Mutating a minibinder against a ribonuclease P protein

The binder covered a mixed surface on the ribonuclease P protein component of Candidatus Babela massiliensis: a hydrophobic patch formed by a helix and neighboring strands, bordered by lysines and arginines.

Target sequence: MMDVKSLNVEEQVEENVSQFMHKIASKISKFQLKEIKELFKKSHTIYKASECEVRVAPRKNSFGKILLVIPKKVGSAPKRNLIRRRIKSIFYQEKLYLLQYDFIILCRKDILKLSFDELKNLLNNLTKKLN

Starting binder, 94 residues: ESWEEIADFFEDAQDMLDFWEEAFENNFPDFPPEYYSDGEPYEYDDDGNSYYYVEYDNGIFVYYLSDSDGDRLRLEIKIVDGEPRLIDWEFYEN

The predicted pose of the binder on its target:
Amino acid sequence: MMDVKSLNVEEQVEENVSQFMHKIASKISKFQLKEIKELFKKSHTIYKASECEVRVAPRKNSFGKILLVIPKKVGSAPKRNLIRRRIKSIFYQEKLYLLQYDFIILCRKDILKLSFDELKNLLNNLTKKLN
Amino acid sequence: ESWEEIADFFEDAQDMLDFWEEAFENNFPDFPPEYYSDGEPYEYDDDGNSYYYVEYDNGIFVYYLSDSDGDRLRLEIKIVDGEPRLIDWEFYEN
Repeated sequence: MMDVKSLNVEEQVEENVSQFMHKIASKISKFQLKEIKELFKKSHTIYKASECEVRVAPRKNSFGKILLVIPKKVGSAPKRNLIRRRIKSIFYQEKLYLLQYDFIILCRKDILKLSFDELKNLLNNLTKKLN
Repeated sequence: ESWEEIADFFEDAQDMLDFWEEAFENNFPDFPPEYYSDGEPYEYDDDGNSYYYVEYDNGIFVYYLSDSDGDRLRLEIKIVDGEPRLIDWEFYEN
């Protein structure tokens, strides 16, 4: 007896992917206090330089999350918002949320000197070593 | 004790304060909330997150941050020569 569900596979796959992407986009940088505590406790530094420090911890959820730390001394609010949007976009665009890690990125003043492509290359290069 | 590890991550207390202010601005609509009364927490979003602060004499402020799980973080801050200085902290699990 045929199931009353008649949606074709392509339509259902597209709907599922859209819902998954929306869920990721809304949650990749959202943390509870206990999550922040455990993230710092379990993390270790993989990169430390004049533009940023990056720490990673074993991924806790079904997707990787990123905790951005952008102190006011880095720049004005518009500049900090630009860096935040760039890093989130790269994390999403390069599918870094599929890695088995959660991330902490501490931004420093020199990160403003990087172009979008330089920042993307930086994040891709340091994550290649994680495999 | 895990919060001591967080404090060590930051270069100074101001960076730590900037982090928490930004985190709650990103997760809550206002910082600090102008319509809170001292000592009375108020929920700001549908996720159950909230915060408030209490101002004491001599430049001491205590911030209470609560999340939807009911866990709380207490930050005791003193203004010394016009600069905030974290003087104590405590995490409360619900």

The binder's first two helices lay against target Leu33, Ile36, Phe40, Leu67 and Val69, while its acidic residues paired with target Lys72, Lys73 and Arg84. All structures and outcomes were computed, and none was measured. Each trial mutated the best design so far, called the reference, and was compared with it.

Trial 1. The combined D15I, D71Y and E93G change was predicted to hurt binding severely. Binder Asp15 and Asp71 had formed salt bridges with target Lys73 and Lys34, respectively, while binder Glu93 had only grazed the surface. The variant could not be placed reliably. Removing three acids beside lysines probably cost electrostatic attraction.

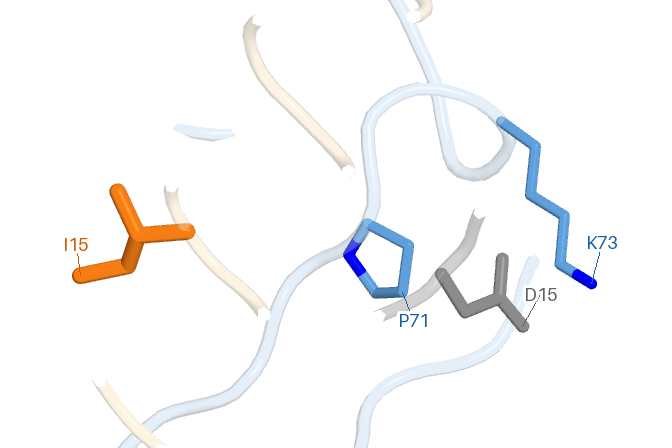
D15I overlaid on the reference pose, with the old side chain gray, the new one orange, and target Pro71 and Lys73 blue. Here and below, any dashes link polar atoms that lie close in one sampled model; some don't hold up in repeat predictions, and the text doesn't count them.

Trial 2. L65F in the binder was expected to leave affinity about the same, and the reference stood. Leucine and phenylalanine at this second-strand position both just brushed target Leu33, so the larger ring apparently added little useful packing.

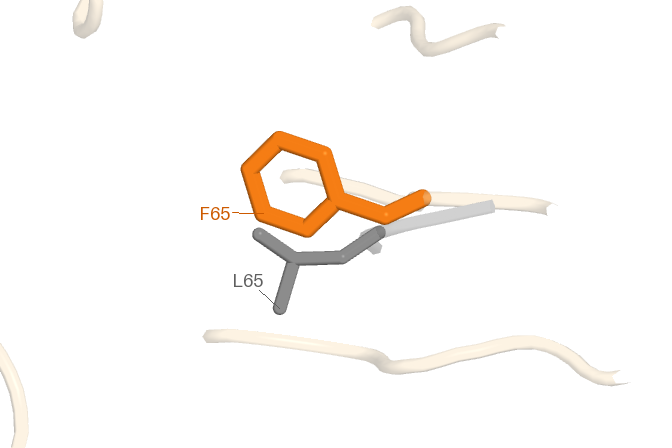
L65F, with no target residue near enough to draw.

Trial 3. E11D and D67E were evaluated together, and the computed call on binding was unfavorable. Binder Glu11 had paired with target Lys73 from a loop, and binder Asp67, on the second strand, had hydrogen-bonded to the backbone of target Leu33. No dependable pose emerged. Both mutations preserved charge, suggesting that side-chain length mattered at one or both sites.

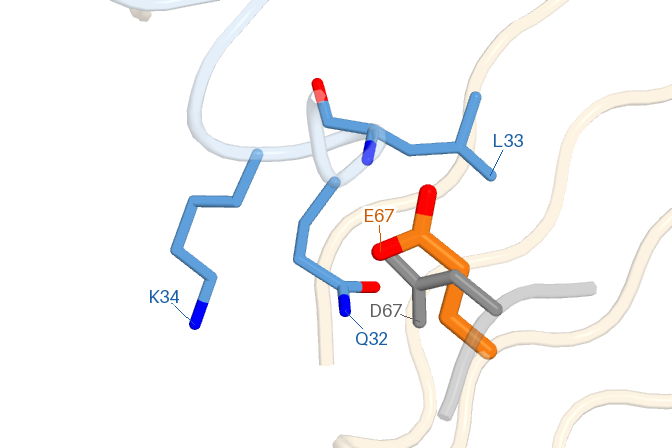
D67E overlaid on the reference pose beside target Gln32, Leu33 and Lys34.

Trial 4. The D18N change hurt predicted binding. Asp18, in the binder's second helix, had rested against target Pro71 and hydrogen-bonded to the backbone of target Lys72. The new contacts were uncertain, but asparagine is nearly the same size, so the charged carboxylate was probably what suited this lysine-rich site.

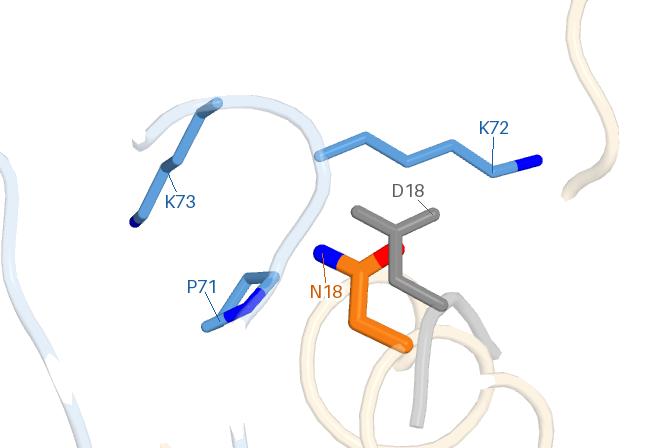
D18N overlaid on the reference pose beside target Pro71, Lys72 and Lys73.

Trial 5. E21M with F91K was expected to lower affinity. Binder Glu21 had formed a salt bridge with target Lys72, and binder Phe91, on the fourth strand, had lain against target Leu33 and Lys37. With no trustworthy pose, the lost charge pair and the replacement of a ring by a positive charge near lysines both remained plausible causes.

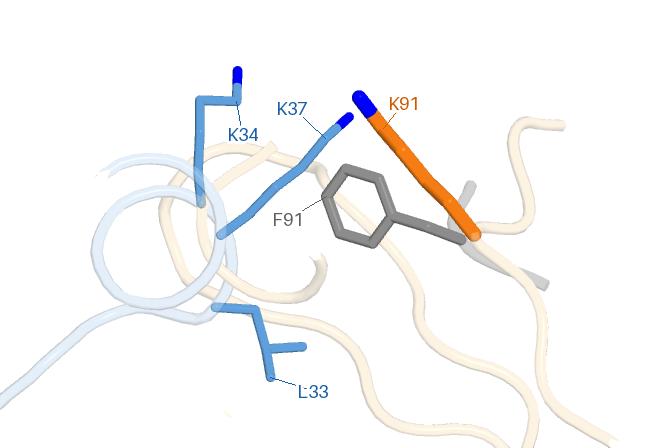
F91K overlaid on the reference pose beside target Leu33, Lys34 and Lys37.

Trial 6. For I6L, F19M and E22F together, the computed call was strongly unfavorable. Binder Ile6 had touched target Phe40, binder Phe19 had covered target Ile36, Leu67 and Val69, and binder Glu22 had paired with target Arg84. The variant's placement was unresolved. E22F was the sharpest chemical change, removing an arginine's acidic partner, but its effect was not isolated.

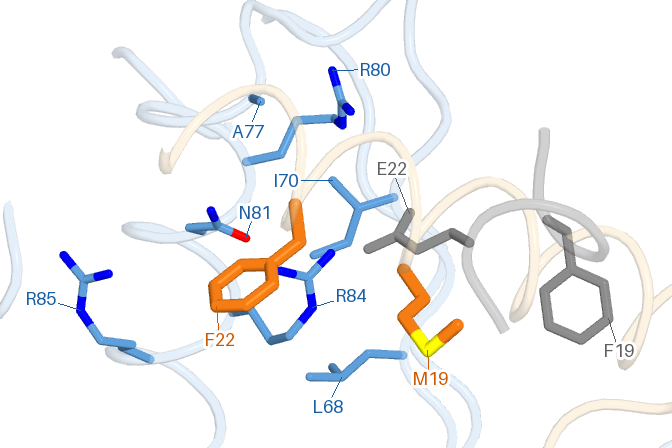
F19M and E22F overlaid on the reference pose, with target residues including Leu68, Ile70 and Arg84.

Trial 7. The I6K, N49L and D67Y change was predicted to hurt binding badly and gave no reliable pose. Lysine put a charge where binder Ile6 had met target Phe40, and tyrosine replaced the small acid bonded to the backbone of target Leu33. Either seemed more disruptive than losing binder Asn49, a loop residue that had only skimmed target Gln32.

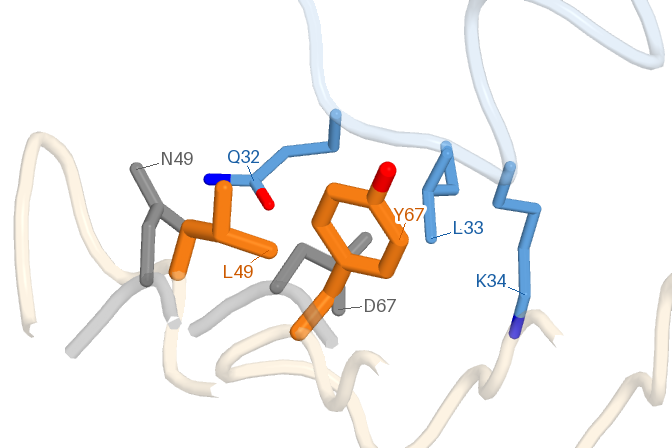
D67Y and N49L overlaid on the reference pose beside target Gln32, Leu33 and Lys34.

Trial 8. N26D was expected to raise affinity, and the variant became the reference. Neither residue at this loop position held a steady target contact. Elsewhere, binder Phe9 gained contact with target Glu53, and binder Asp47 lost its salt bridge to target Lys30. The contacts did not explain the gain, though extra negative charge may have suited the basic surface.

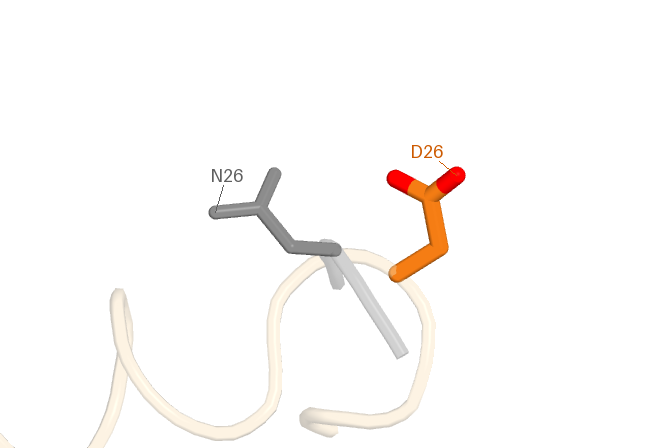
N26D, with the old binder overlaid on the new pose and no target residue near enough to draw.

Trial 9. E21F and F91W were evaluated together, and the prediction was unfavorable. Binder Phe21 found no steady contact to replace the salt bridge with target Lys72. Binder Trp91 still met target Leu33 and Lys37 but no longer Lys34. As in trial 5, both positions changed together, so their contributions could not be separated.

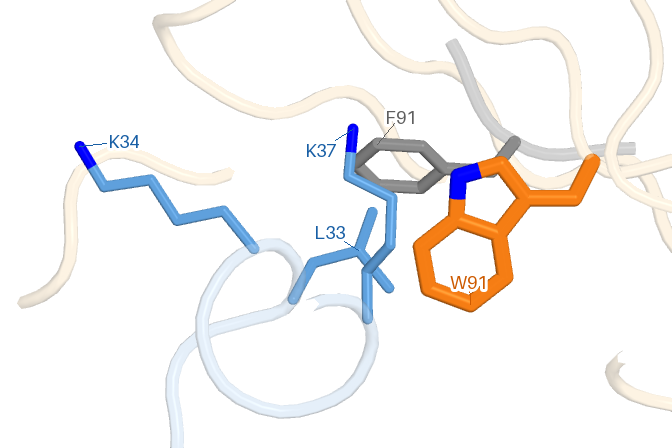
F91W beside target Leu33, Lys34 and Lys37.

Trial 10. The F9Y change sharply hurt predicted binding. Phe9, in the binder's first helix, had nestled among target Phe40, Glu53, Arg55, Val69, Ile104 and Leu106. Adding one hydroxyl left the complex without a dependable pose. The largely hydrophobic pocket probably lacked either room for that group or a well-placed hydrogen-bond partner.

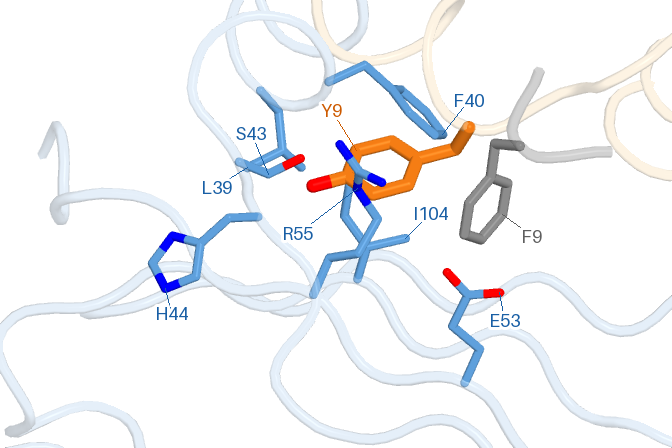
F9Y overlaid on the reference pose, with target residues including Phe40, Glu53, Arg55 and Ile104.

Trial 11. E1D, F10P and D15P were expected to lower affinity greatly. Binder Glu1 had made no lasting contact, but binder Phe10 had touched target Val69, and binder Asp15 had met target Pro71 and Lys73. The variant could not be positioned with confidence. The prolines removed both contacting side chains and may have distorted the loop and second helix.

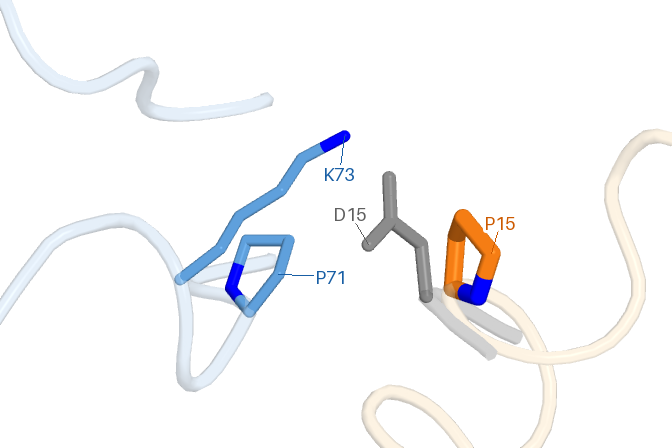
D15P overlaid on the reference pose beside target Pro71 and Lys73.

Trial 12. For E5L with F24N, the computed call was strongly unfavorable. Binder Glu5 had scarcely reached target Phe40, whereas Phe24, in the binder's second helix, had leaned on target Leu33. The new arrangement was uncertain. Exchanging that ring for a small polar amide seemed the likelier cause.

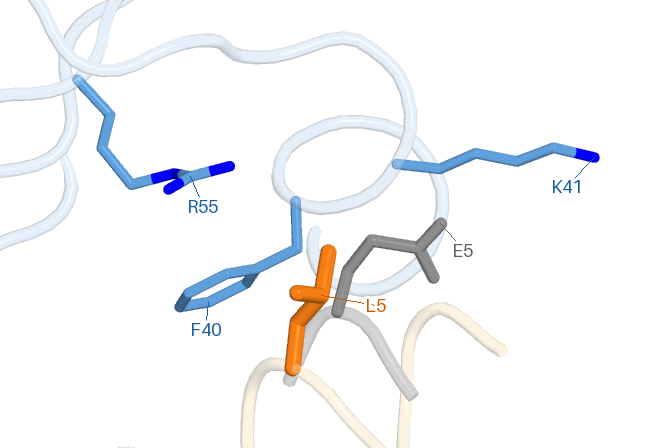
E5L beside target Phe40, Lys41 and Arg55.

Trial 13. The F19M and W20F change was predicted to help binding, and both mutations entered the reference. Binder Met19 kept target Ile36, Leu67 and Val69 and added Phe40, while binder Phe20 retained target Leu33 and Ile36. The pose shifted, bringing binder Trp3 onto those last two residues. Slimmer hydrophobic side chains may have let the helices settle better. Methionine was evidently acceptable here, pointing to the other mutations or the different background in trial 6.

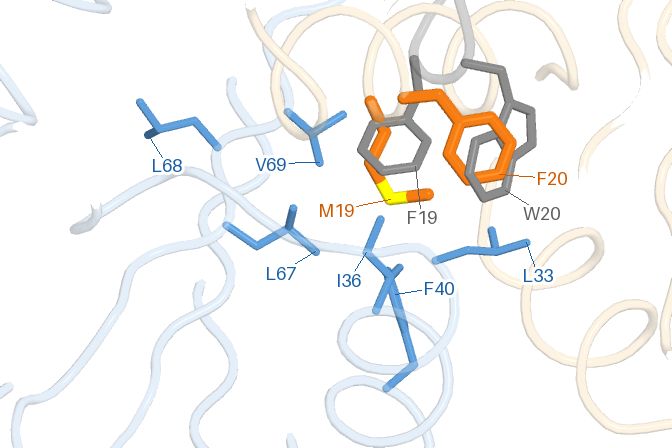
F19M and W20F among target Leu33, Ile36, Phe40, Leu67, Leu68 and Val69.

Trial 14. N49Y with E83W was expected to lower affinity. Binder Tyr49 gained packing and hydrogen bonds to the backbone of target Phe31 and Gln32. On the binder's fourth strand, however, Trp83 gave up the glutamate's salt bridge to target Arg80 and most of its contact with target Lys72. That loss may have outweighed the added contacts.

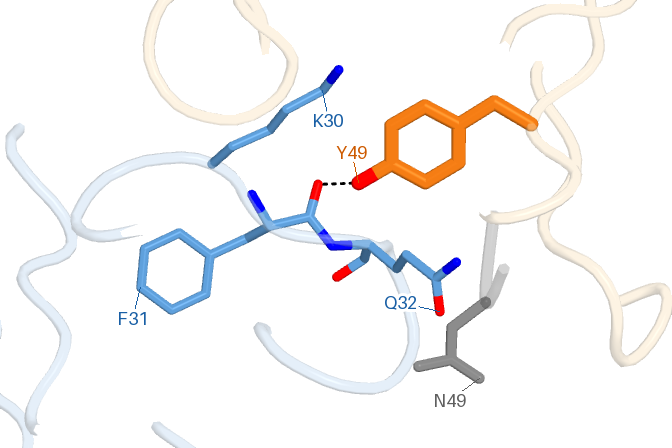
N49Y beside target Lys30, Phe31 and Gln32, with the old binder overlaid on the new pose.

Trial 15. F10Y and D18V were evaluated together, and the prediction was strongly unfavorable. Binder Tyr10 kept target Phe40 but lost Val69 and Leu106. Binder Val18 still touched target Pro71 but could form neither the backbone hydrogen bond nor the salt bridge with target Lys72. Both losses probably mattered, and the second echoed trial 4.

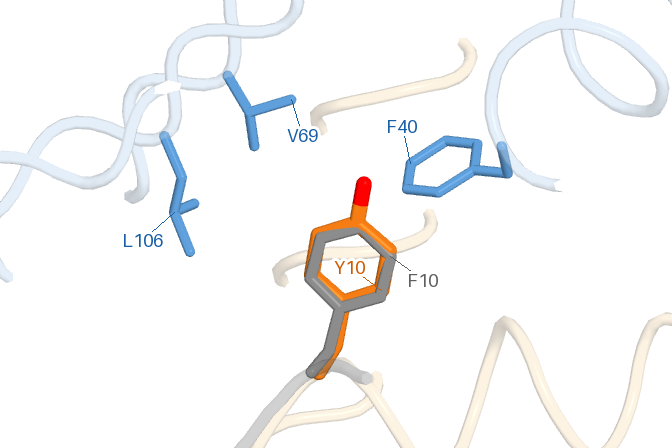
F10Y beside target Phe40, Val69 and Leu106.

Trial 16. The S2A, L65K and R85V change helped predicted binding and was carried into the reference. Binder Ala2 gained contact with target Lys37, binder Lys65 largely withdrew from target Leu33, and binder position 85 still had no steady contact. Binder Asp45 and Ser50 gained hydrogen bonds to target Gln32, as did binder Asp67 to the backbone of target Leu33. This polar network may have explained the gain, but no single mutation could be credited.

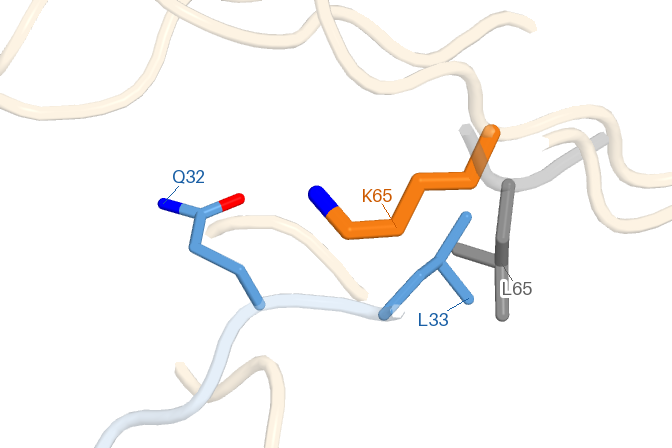
L65K beside target Gln32 and Leu33, with the old binder overlaid on the new pose.

Trial 17. Y63R was expected to lower affinity greatly. Tyr63, on the binder's second strand, had held no steady target contact, and the variant had no reliable pose, so contacts offered no explanation. The ring may have supported the binder's own fold.

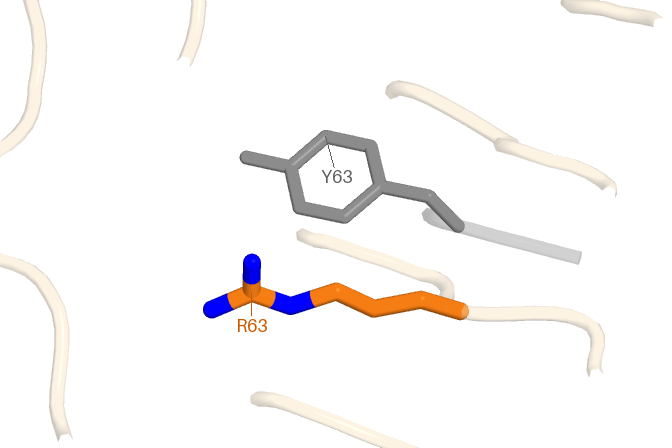
Y63R, with no target residue near enough to draw.

The best design came from trial 16 and carried S2A, F19M, W20F, N26D, L65K and R85V. It was predicted to bind far better than the start, with a confidently modelled interface.

Final binder: EAWEEIADFFEDAQDMLDMFEEAFEDNFPDFPPEYYSDGEPYEYDDDGNSYYYVEYDNGIFVYYKSDSDGDRLRLEIKIVDGEPVLIDWEFYEN

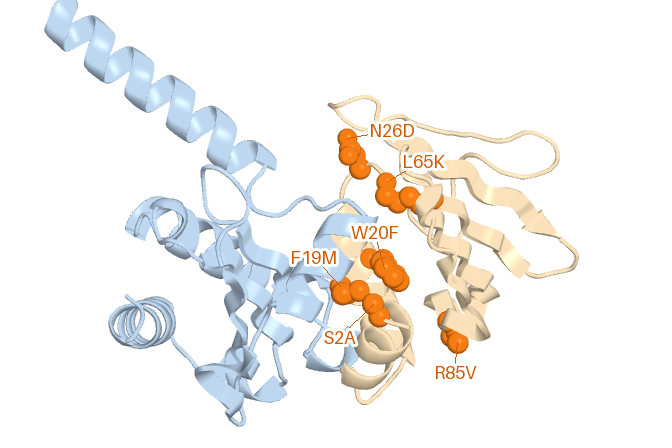
The final complex, with the target pale blue, the binder pale orange, and side chains that differ from the start as orange spheres.

Overall, the predictions favored a closely fitted hydrophobic center. Binder Ile6, Phe9, Phe10 and Met19 gathered around target Phe40, while binder Trp3, Phe20 and Phe24 covered the patch at target Leu33 and Ile36. Phenylalanine was strongly preferred to tyrosine at binder position 9, and possibly at 10. Methionine and phenylalanine were favored as a pair at 19 and 20.

Around that center, the predictions favored acids. In the final model, binder Asp15 paired with target Lys73, binder Asp18 and Glu21 with target Lys72, binder Glu22 with target Arg84, and binder Asp26, by then in contact, with target Lys30. The binder's short Asp67 held the backbone of target Leu33 and Lys34.

The clearest mutations to avoid were F9Y, D18N and Y63R, each tested alone. With less certainty about individual sites, the predictions also disfavored replacing salt-bridging acids with hydrophobic residues, placing polar side chains on the hydrophobic patch, and putting prolines at binder positions 10 and 15.